Client: The target is a bacterial PAS domain-containing protein: MGKKTRKQPLEELTEMLKTLQEKEKIQDCMVRKFQKLIQKKGLPSSVIKNFPYPIAVFEQDGDLVFVNSALSEETGLYTADLSKSKHSIFNRITDENLQILDAAENVFMGKTTFLTGLSDPLDIFMSDRSCGKILSSEYREAVFFPITQDEGQTTQGAVIFMK

The starting nanobody, numbered sequentially along its chain, is: QVQLQESGGGLVQAGGSLRLSCAVSGITVSNNNLYWYRQAPGKQRELVAIIWPSGSTNYADSAKGRFTISRDNTKNTVYLQMDNLKPEDTAVYYCNARYSITFYWGQGTQVTVSS

Co-folded model of the target and the binder:
Amino acid sequence: MGKKTRKQPLEELTEMLKTLQEKEKIQDCMVRKFQKLIQKKGLPSSVIKNFPYPIAVFEQDGDLVFVNSALSEETGLYTADLSKSKHSIFNRITDENLQILDAAENVFMGKTTFLTGLSDPLDIFMSDRSCGKILSSEYREAVFFPITQDEGQTTQGAVIFMK
Amino acid sequence: QVQLQESGGGLVQAGGSLRLSCAVSGITVSNNNLYWYRQAPGKQRELVAIIWPSGSTNYADSAKGRFTISRDNTKNTVYLQMDNLKPEDTAVYYCNARYSITFYWGQGTQVTVSS
Repeated sequence: MGKKTRKQPLEELTEMLKTLQEKEKIQDCMVRKFQKLIQKKGLPSSVIKNFPYPIAVFEQDGDLVFVNSALSEETGLYTADLSKSKHSIFNRITDENLQILDAAENVFMGKTTFLTGLSDPLDIFMSDRSCGKILSSEYREAVFFPITQDEGQTTQGAVIFMK
Repeated sequence: QVQLQESGGGLVQAGGSLRLSCAVSGITVSNNNLYWYRQAPGKQRELVAIIWPSGSTNYADSAKGRFTISRDNTKNTVYLQMDNLKPEDTAVYYCNARYSITFYWGQGTQVTVSS
């Protein structure tokens, strides 16, 4: 039975910093891969549609233009519903989820934003008429990123929710 | 330097109308995002309406069809027209602006809707 080695405080902090830097590199790579996939195959591709985490796409005024199967299963909101009536990512903003408004707006300045510690973030897609739907509280993280640009200006953004 | 001052609140009967004003200084309403929020007693503050520099607008589900956000660029003022008011609309209403990375808040104006 080996003795557990005790680390110096500076050594422990240095290892935590390296771990954080590796996580950030993986996150950046994930966003770039999604951006390339959407550019090459488009939003209705089977890969995006069947991705196991909820995805939504929105325009600058918050209008939703696409939701994937994972989001639909969690919220009851389908892409077909978006053509019938206007749905916006900004319809249910409070002090509790204000960081979602900020992150979504930053997309249109070309920024990618990772959010952590979210409380029931999929509530923004629910309506009062969605009684009987029980949201899973397992999602606590999100990434907001630009996906469509026209003449150097972002015209669409995406959000992926994660556990 | 950026200042927002709400006015136009008061007591109104259910079914009535009220128009809130927000006088803005330090930034222009035509170039910045402007918001109305409200906070009812015992509840979290909630977003009511947005107007973007383009003139596009968005409304919370509770406000759609009854409230209208607008602006007057010459007076540098933002408005919230509230129609068909209900007792649940009773709240302090706040004007808010985003300038760069900072949000600026007014002091709020009380709206009370009696049944």

Consultant: All structures and binding outcomes here are computed predictions, and none has been measured.

Client: Is complex formation favoured or disfavoured by changing binder Ser56 to Val?

Consultant: Strongly disfavoured, in the prediction. This CDR2 serine has no stable contact with the target, yet the mutant cannot be placed reliably. The contacts don't explain the loss.

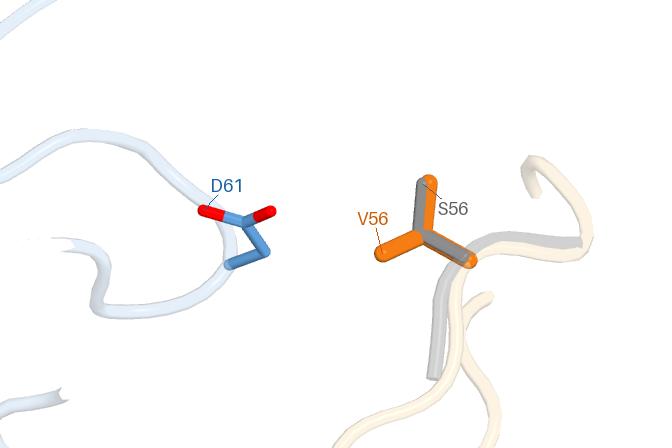
Ser56 to Val, overlaid on the parent's pose near target Asp61, with the old side chain gray, the new one orange and target residues blue. Throughout, dashed lines are the polar contacts of just the one model drawn; only those that persist from model to model count as bonds in the text.

Client: How would you tag binder Phe103 to His: better, worse or tie?

Consultant: Better, as modelled. The CDR3 phenylalanine only grazes target Asp102 and Glu105, whereas histidine hydrogen-bonds to Asp102. A polar ring probably suits this acidic helix. Binder Asn58 also gains packing against target Phe90. This mutant becomes the parent.

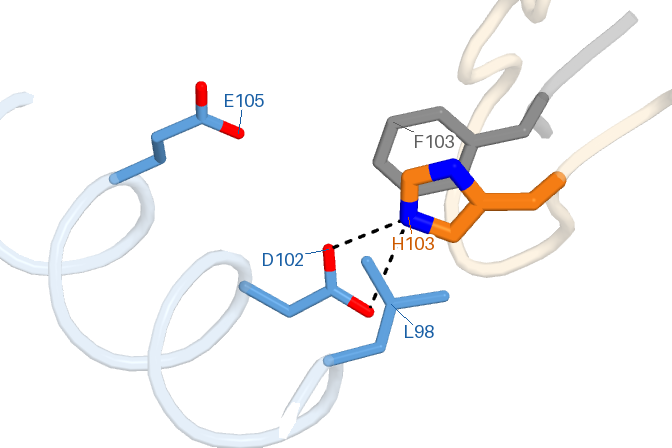
Phe103 to His, with target Leu98, Asp102 and Glu105.

Client: Does binder Tyr35 to Leu improve binding?

Consultant: No, predicted binding is far worse. The CDR1 tyrosine rests against target Leu101 and Glu105 and hydrogen-bonds to the latter. Leucine lacks both the reach and the hydroxyl, which may be why no dependable pose emerges.

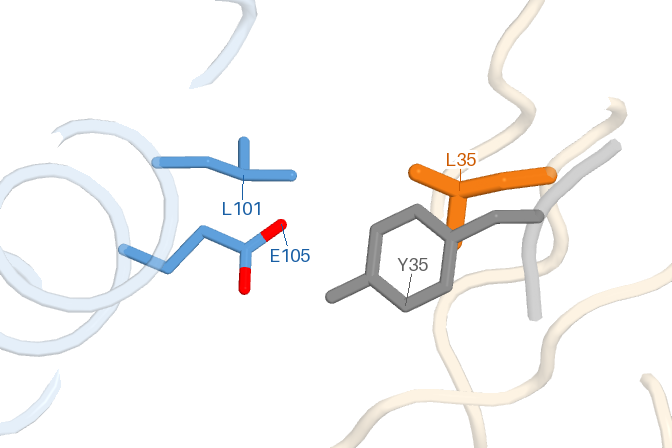
Tyr35 to Leu, with target Leu101 and Glu105.

Client: Suppose I claim that binder Arg98 to Ser beats the parent. Do you agree?

Consultant: I disagree; it is expected to bind worse. The CDR3 arginine forms salt bridges with target Asp102 and Glu105, plus hydrogen bonds to Asn106 and the Asp102 backbone. Short, uncharged serine keeps none of these.

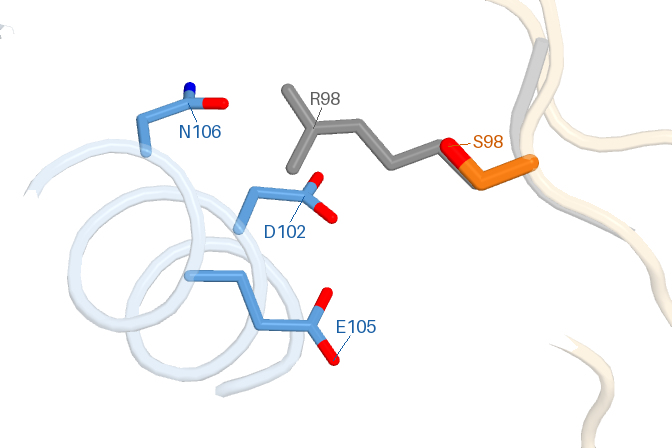
Arg98 to Ser, with target Asp102, Glu105 and Asn106.

Client: Does binder Trp52 to Thr favour or disfavour the complex?

Consultant: It heavily disfavours the modelled complex. The CDR2 tryptophan lies against target Asp61 and Phe90 and hydrogen-bonds to Glu105. Threonine is probably too small to span them, and the mutant has no convincing placement.

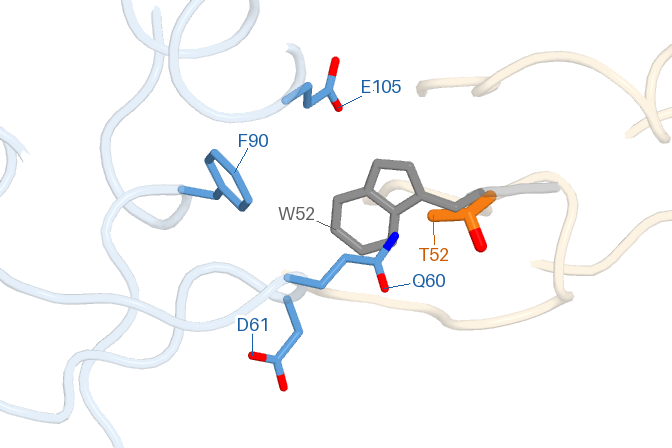
Trp52 to Thr, overlaid on the parent's pose, with target Gln60, Asp61, Phe90 and Glu105.

Client: Better, worse or tie for binder Arg98 to Trp?

Consultant: Far worse, by prediction. Tryptophan still touches target Asp102, but the salt bridges and hydrogen bonds vanish, and binder Asn58 loses its packing with target Phe90. Bulk apparently cannot substitute for arginine's charge and polar contacts.

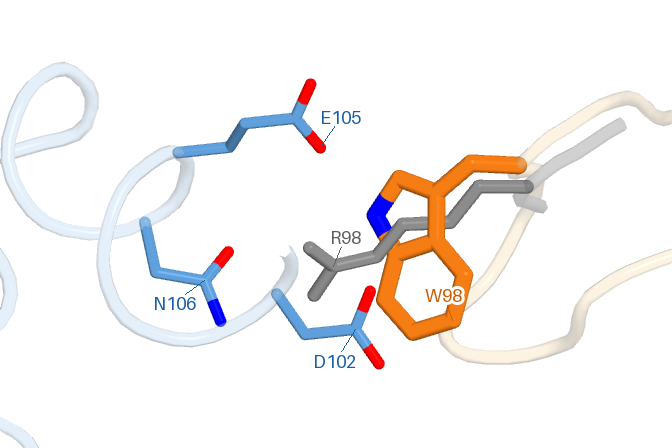
Arg98 to Trp, with target Asp102, Glu105 and Asn106.

Client: Is binding improved by binder Leu34 to Met?

Consultant: No, the computed effect is roughly neutral. Neither residue at this CDR1 position holds a contact with the target, and both are hydrophobic. The parent keeps leucine.

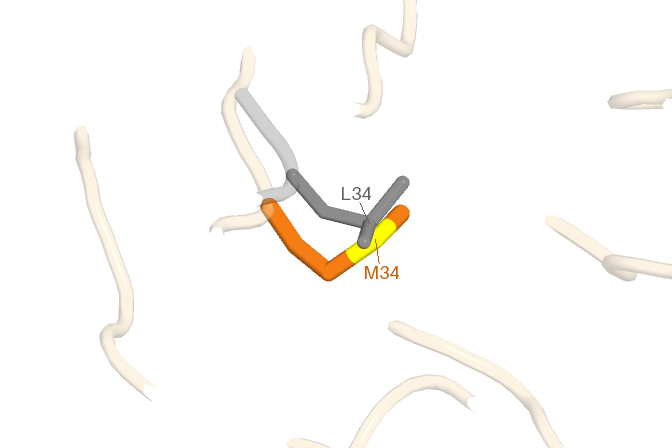
Leu34 to Met, with no target residue close enough to draw.

Client: Agree or disagree: binder Trp52 to Phe binds better than the parent?

Consultant: Disagree; they are predicted to be about equal. Phenylalanine preserves the packing against target Asp61 and Phe90, though the hydrogen bond to Glu105 goes, as does binder Asn58's contact with Phe90. That bond seems dispensable when a ring maintains the packing. Tryptophan stays.

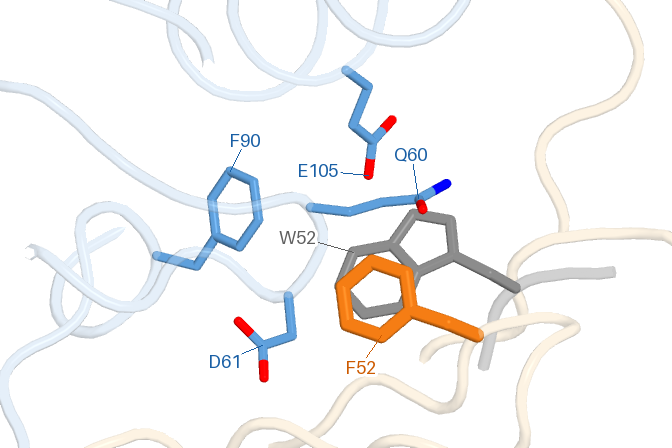
Trp52 to Phe, with target Gln60, Asp61, Phe90 and Glu105.

Client: Is the complex favoured or disfavoured by binder Trp52 to Leu?

Consultant: Disfavoured, as computed. Leucine sits against target Gln60 and Asp61, giving up Phe90 and Glu105. Binder Ser56 and Asn58 gain hydrogen bonds to target Asp61 and Asp63 respectively, but Asn58 also leaves Phe90. The new bonds apparently don't compensate.

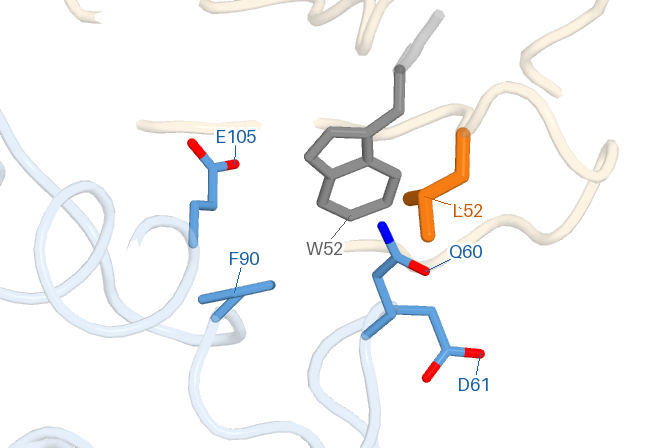
Trp52 to Leu, with target Gln60, Asp61, Phe90 and Glu105.

Client: Which tag fits binder Ile50 to Phe: better, worse or tie?

Consultant: A predicted tie. The CDR2 isoleucine contacts target Phe90, and phenylalanine adds Leu101. However, binder Trp52 trades target Asp61 and Phe90 for Gln60, Glu105 and Phe108, and binder Gln44 loses its hydrogen bond to target Thr94. Gains and losses may cancel, and isoleucine stays.

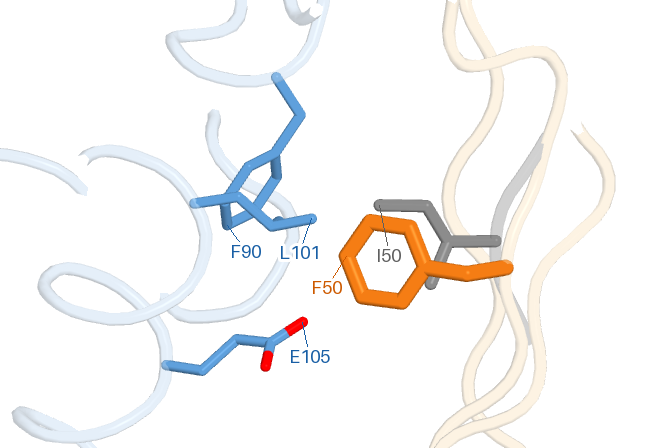
Ile50 to Phe, with target Phe90, Leu101 and Glu105.

Client: Does binder Asn58 to Tyr improve binding?

Consultant: Yes, predicted binding improves. The CDR2 asparagine hydrogen-bonds to target Ser88 and touches Phe90. Tyrosine packs against both and hydrogen-bonds to the backbone of Phe90 and Asn91, so a ring with a polar tip seems to suit this loop. Binder Asp61 adds a backbone hydrogen bond with target Asn91, and binder His103 settles against target Asp102, although binder Gln44 loses its bond to target Thr94. This mutant is the new parent.

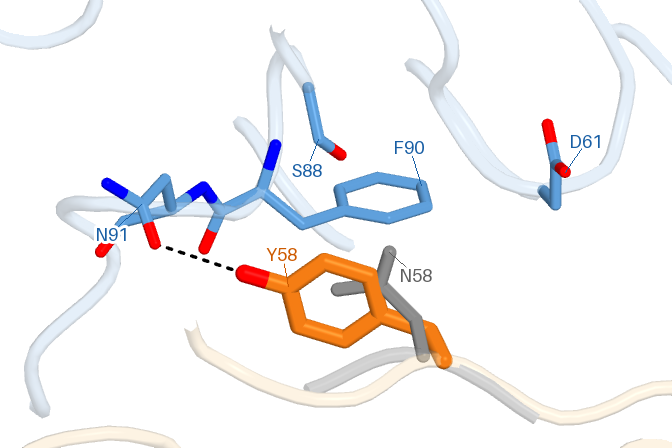
Asn58 to Tyr, with target Asp61, Ser88, Phe90 and Asn91.

Client: Take the claim that binder Trp52 to Leu improves on this new parent. Agree or disagree?

Consultant: Disagree; modelled binding is far worse. Tryptophan's contacts with target Asp61, Phe90 and Glu105 give way to no trustworthy pose at all. The same replacement costs more in this parent, suggesting that its effect depends on its neighbours.

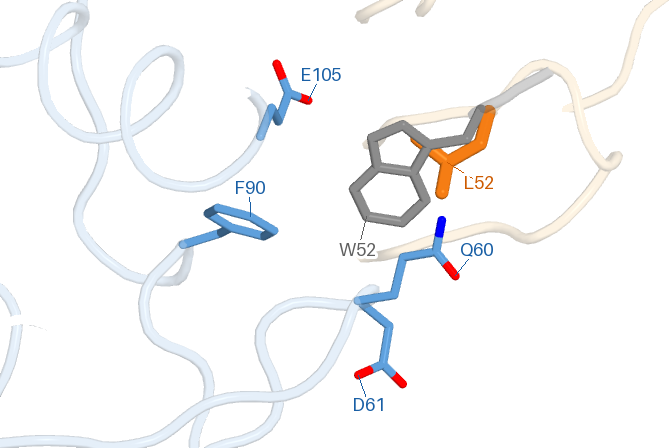
Trp52 to Leu, overlaid on the parent's pose, with target Gln60, Asp61, Phe90 and Glu105.

Client: Is complex formation favoured or disfavoured by binder Trp52 to Arg?

Consultant: Neither; the prediction hardly changes. Arginine gives up target Phe90 but forms salt bridges with Asp61 and Glu105, touches Gln60 and hydrogen-bonds to its backbone. Binder Tyr58 gains contact with target Asp61, while binder Arg98 loses its bridge to target Glu105. Charge pairing plausibly offsets the lost packing. The parent is unchanged.

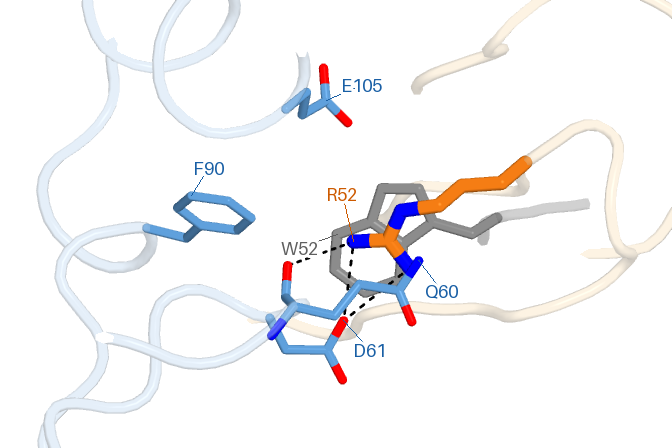
Trp52 to Arg, with target Gln60, Asp61, Phe90 and Glu105.

Client: Would you call binder Ile50 to Ser better, worse or a tie?

Consultant: Worse, in the prediction. Isoleucine leans on target Phe90, while serine makes no lasting contact. Since phenylalanine is tolerated here, the position probably needs hydrophobic bulk.

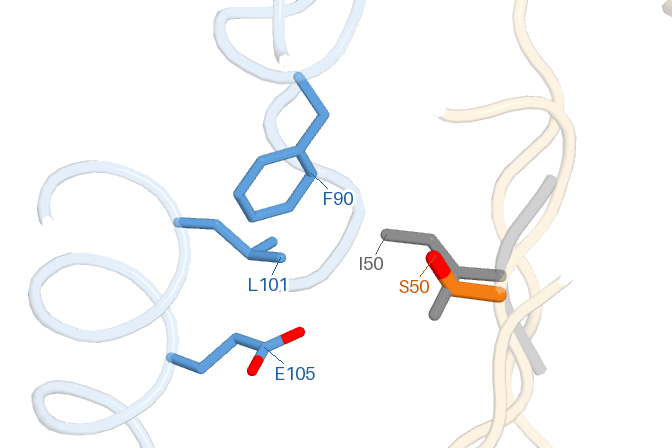
Ile50 to Ser, with target Phe90, Leu101 and Glu105.

Client: Does binder Trp52 to Ile help binding?

Consultant: No, computed binding is much worse. The nanobody adopts a different pose, with isoleucine against target Ile93, Thr94 and Asp95 instead of tryptophan's partners Asp61, Phe90 and Glu105. Hydrophobicity alone seems insufficient to hold the original arrangement.

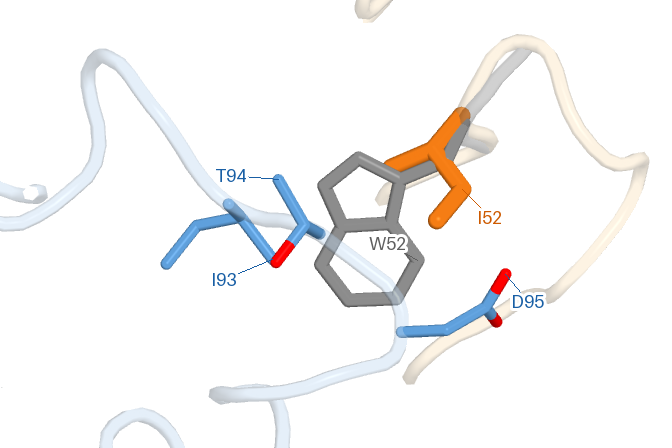
Trp52 to Ile, with the parent overlaid on the mutant's pose beside target Ile93, Thr94 and Asp95.

Client: If I say binder Arg98 to Glu outperforms the parent, do you agree?

Consultant: I disagree; it is predicted to bind far worse, with no reliable pose. The replacement puts a negative charge where arginine pairs with target Asp102 and Glu105, so repulsion probably compounds the loss of the salt bridges.

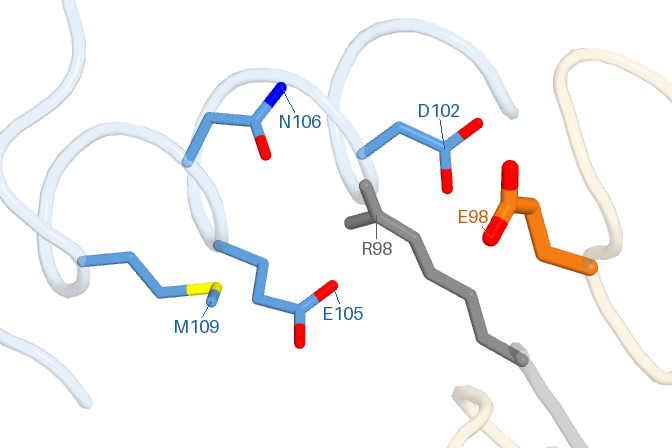
Arg98 to Glu, with target Asp102, Glu105, Asn106 and Met109.

Client: Does binder Thr57 to Leu favour or disfavour the complex?

Consultant: Neither, as modelled. Both residues at this CDR2 position merely brush target Asp61. Binder Tyr37 loses its packing against target Leu98 without evident cost, and threonine stays.

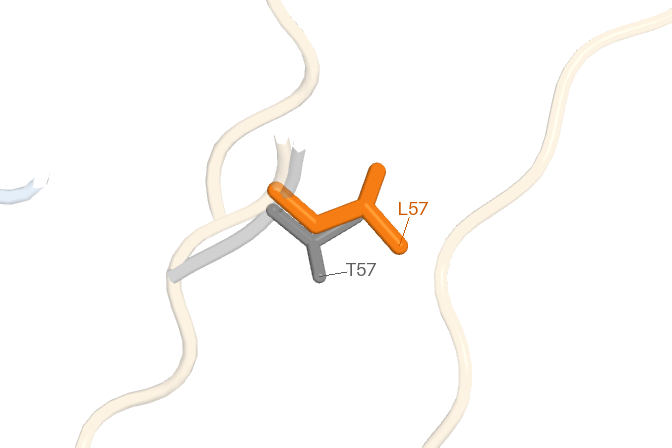
Thr57 to Leu, with no target residue near enough to draw.

Client: Which design comes out best overall?

Consultant: The one carrying Phe103 to His and Asn58 to Tyr. It is predicted to bind far better than the starting nanobody, and its interface is modelled with confidence.

Its sequence is: QVQLQESGGGLVQAGGSLRLSCAVSGITVSNNNLYWYRQAPGKQRELVAIIWPSGSTYYADSAKGRFTISRDNTKNTVYLQMDNLKPEDTAVYYCNARYSITHYWGQGTQVTVSS

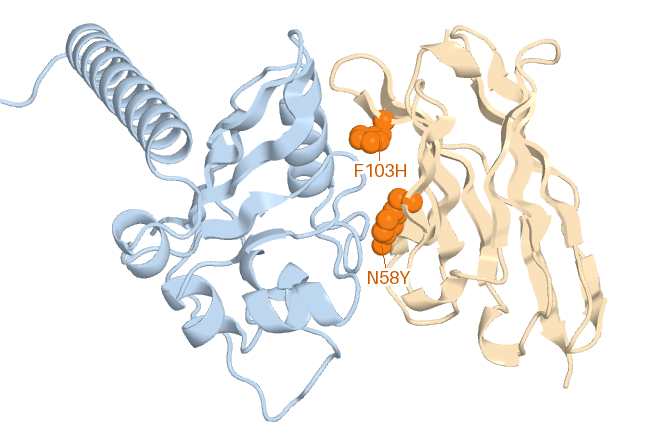
The whole final complex, with the target pale blue, the binder pale orange, and the side chains from Phe103 to His and Asn58 to Tyr as orange spheres.

Client: What does this target want from a binder?

Consultant: Against the target helix bearing Asp102, Glu105 and Asn106, the predictions favour positive charge and hydrogen bonding. On the binder, that means Arg98 for salt bridges, His103 as a polar ring, and Tyr35 for both packing and a hydrogen bond.

Around target Phe90, they favour hydrophobic bulk at binder position 50, tyrosine at 58 to reach the loop backbone, and a large side chain with a flat group at 52, where tryptophan, phenylalanine and arginine fare similarly. Binder framework residues Arg45 and Leu47 also pair backbone to backbone with target Asp95 and Ile93, though no mutant tests their importance.

The predictions argue against removing or reversing the charge at binder position 98, and against leucine at 35, serine at 50, and threonine, leucine or isoleucine at 52. They also favour serine over valine at 56, so a position without steady target contacts is not necessarily free to change.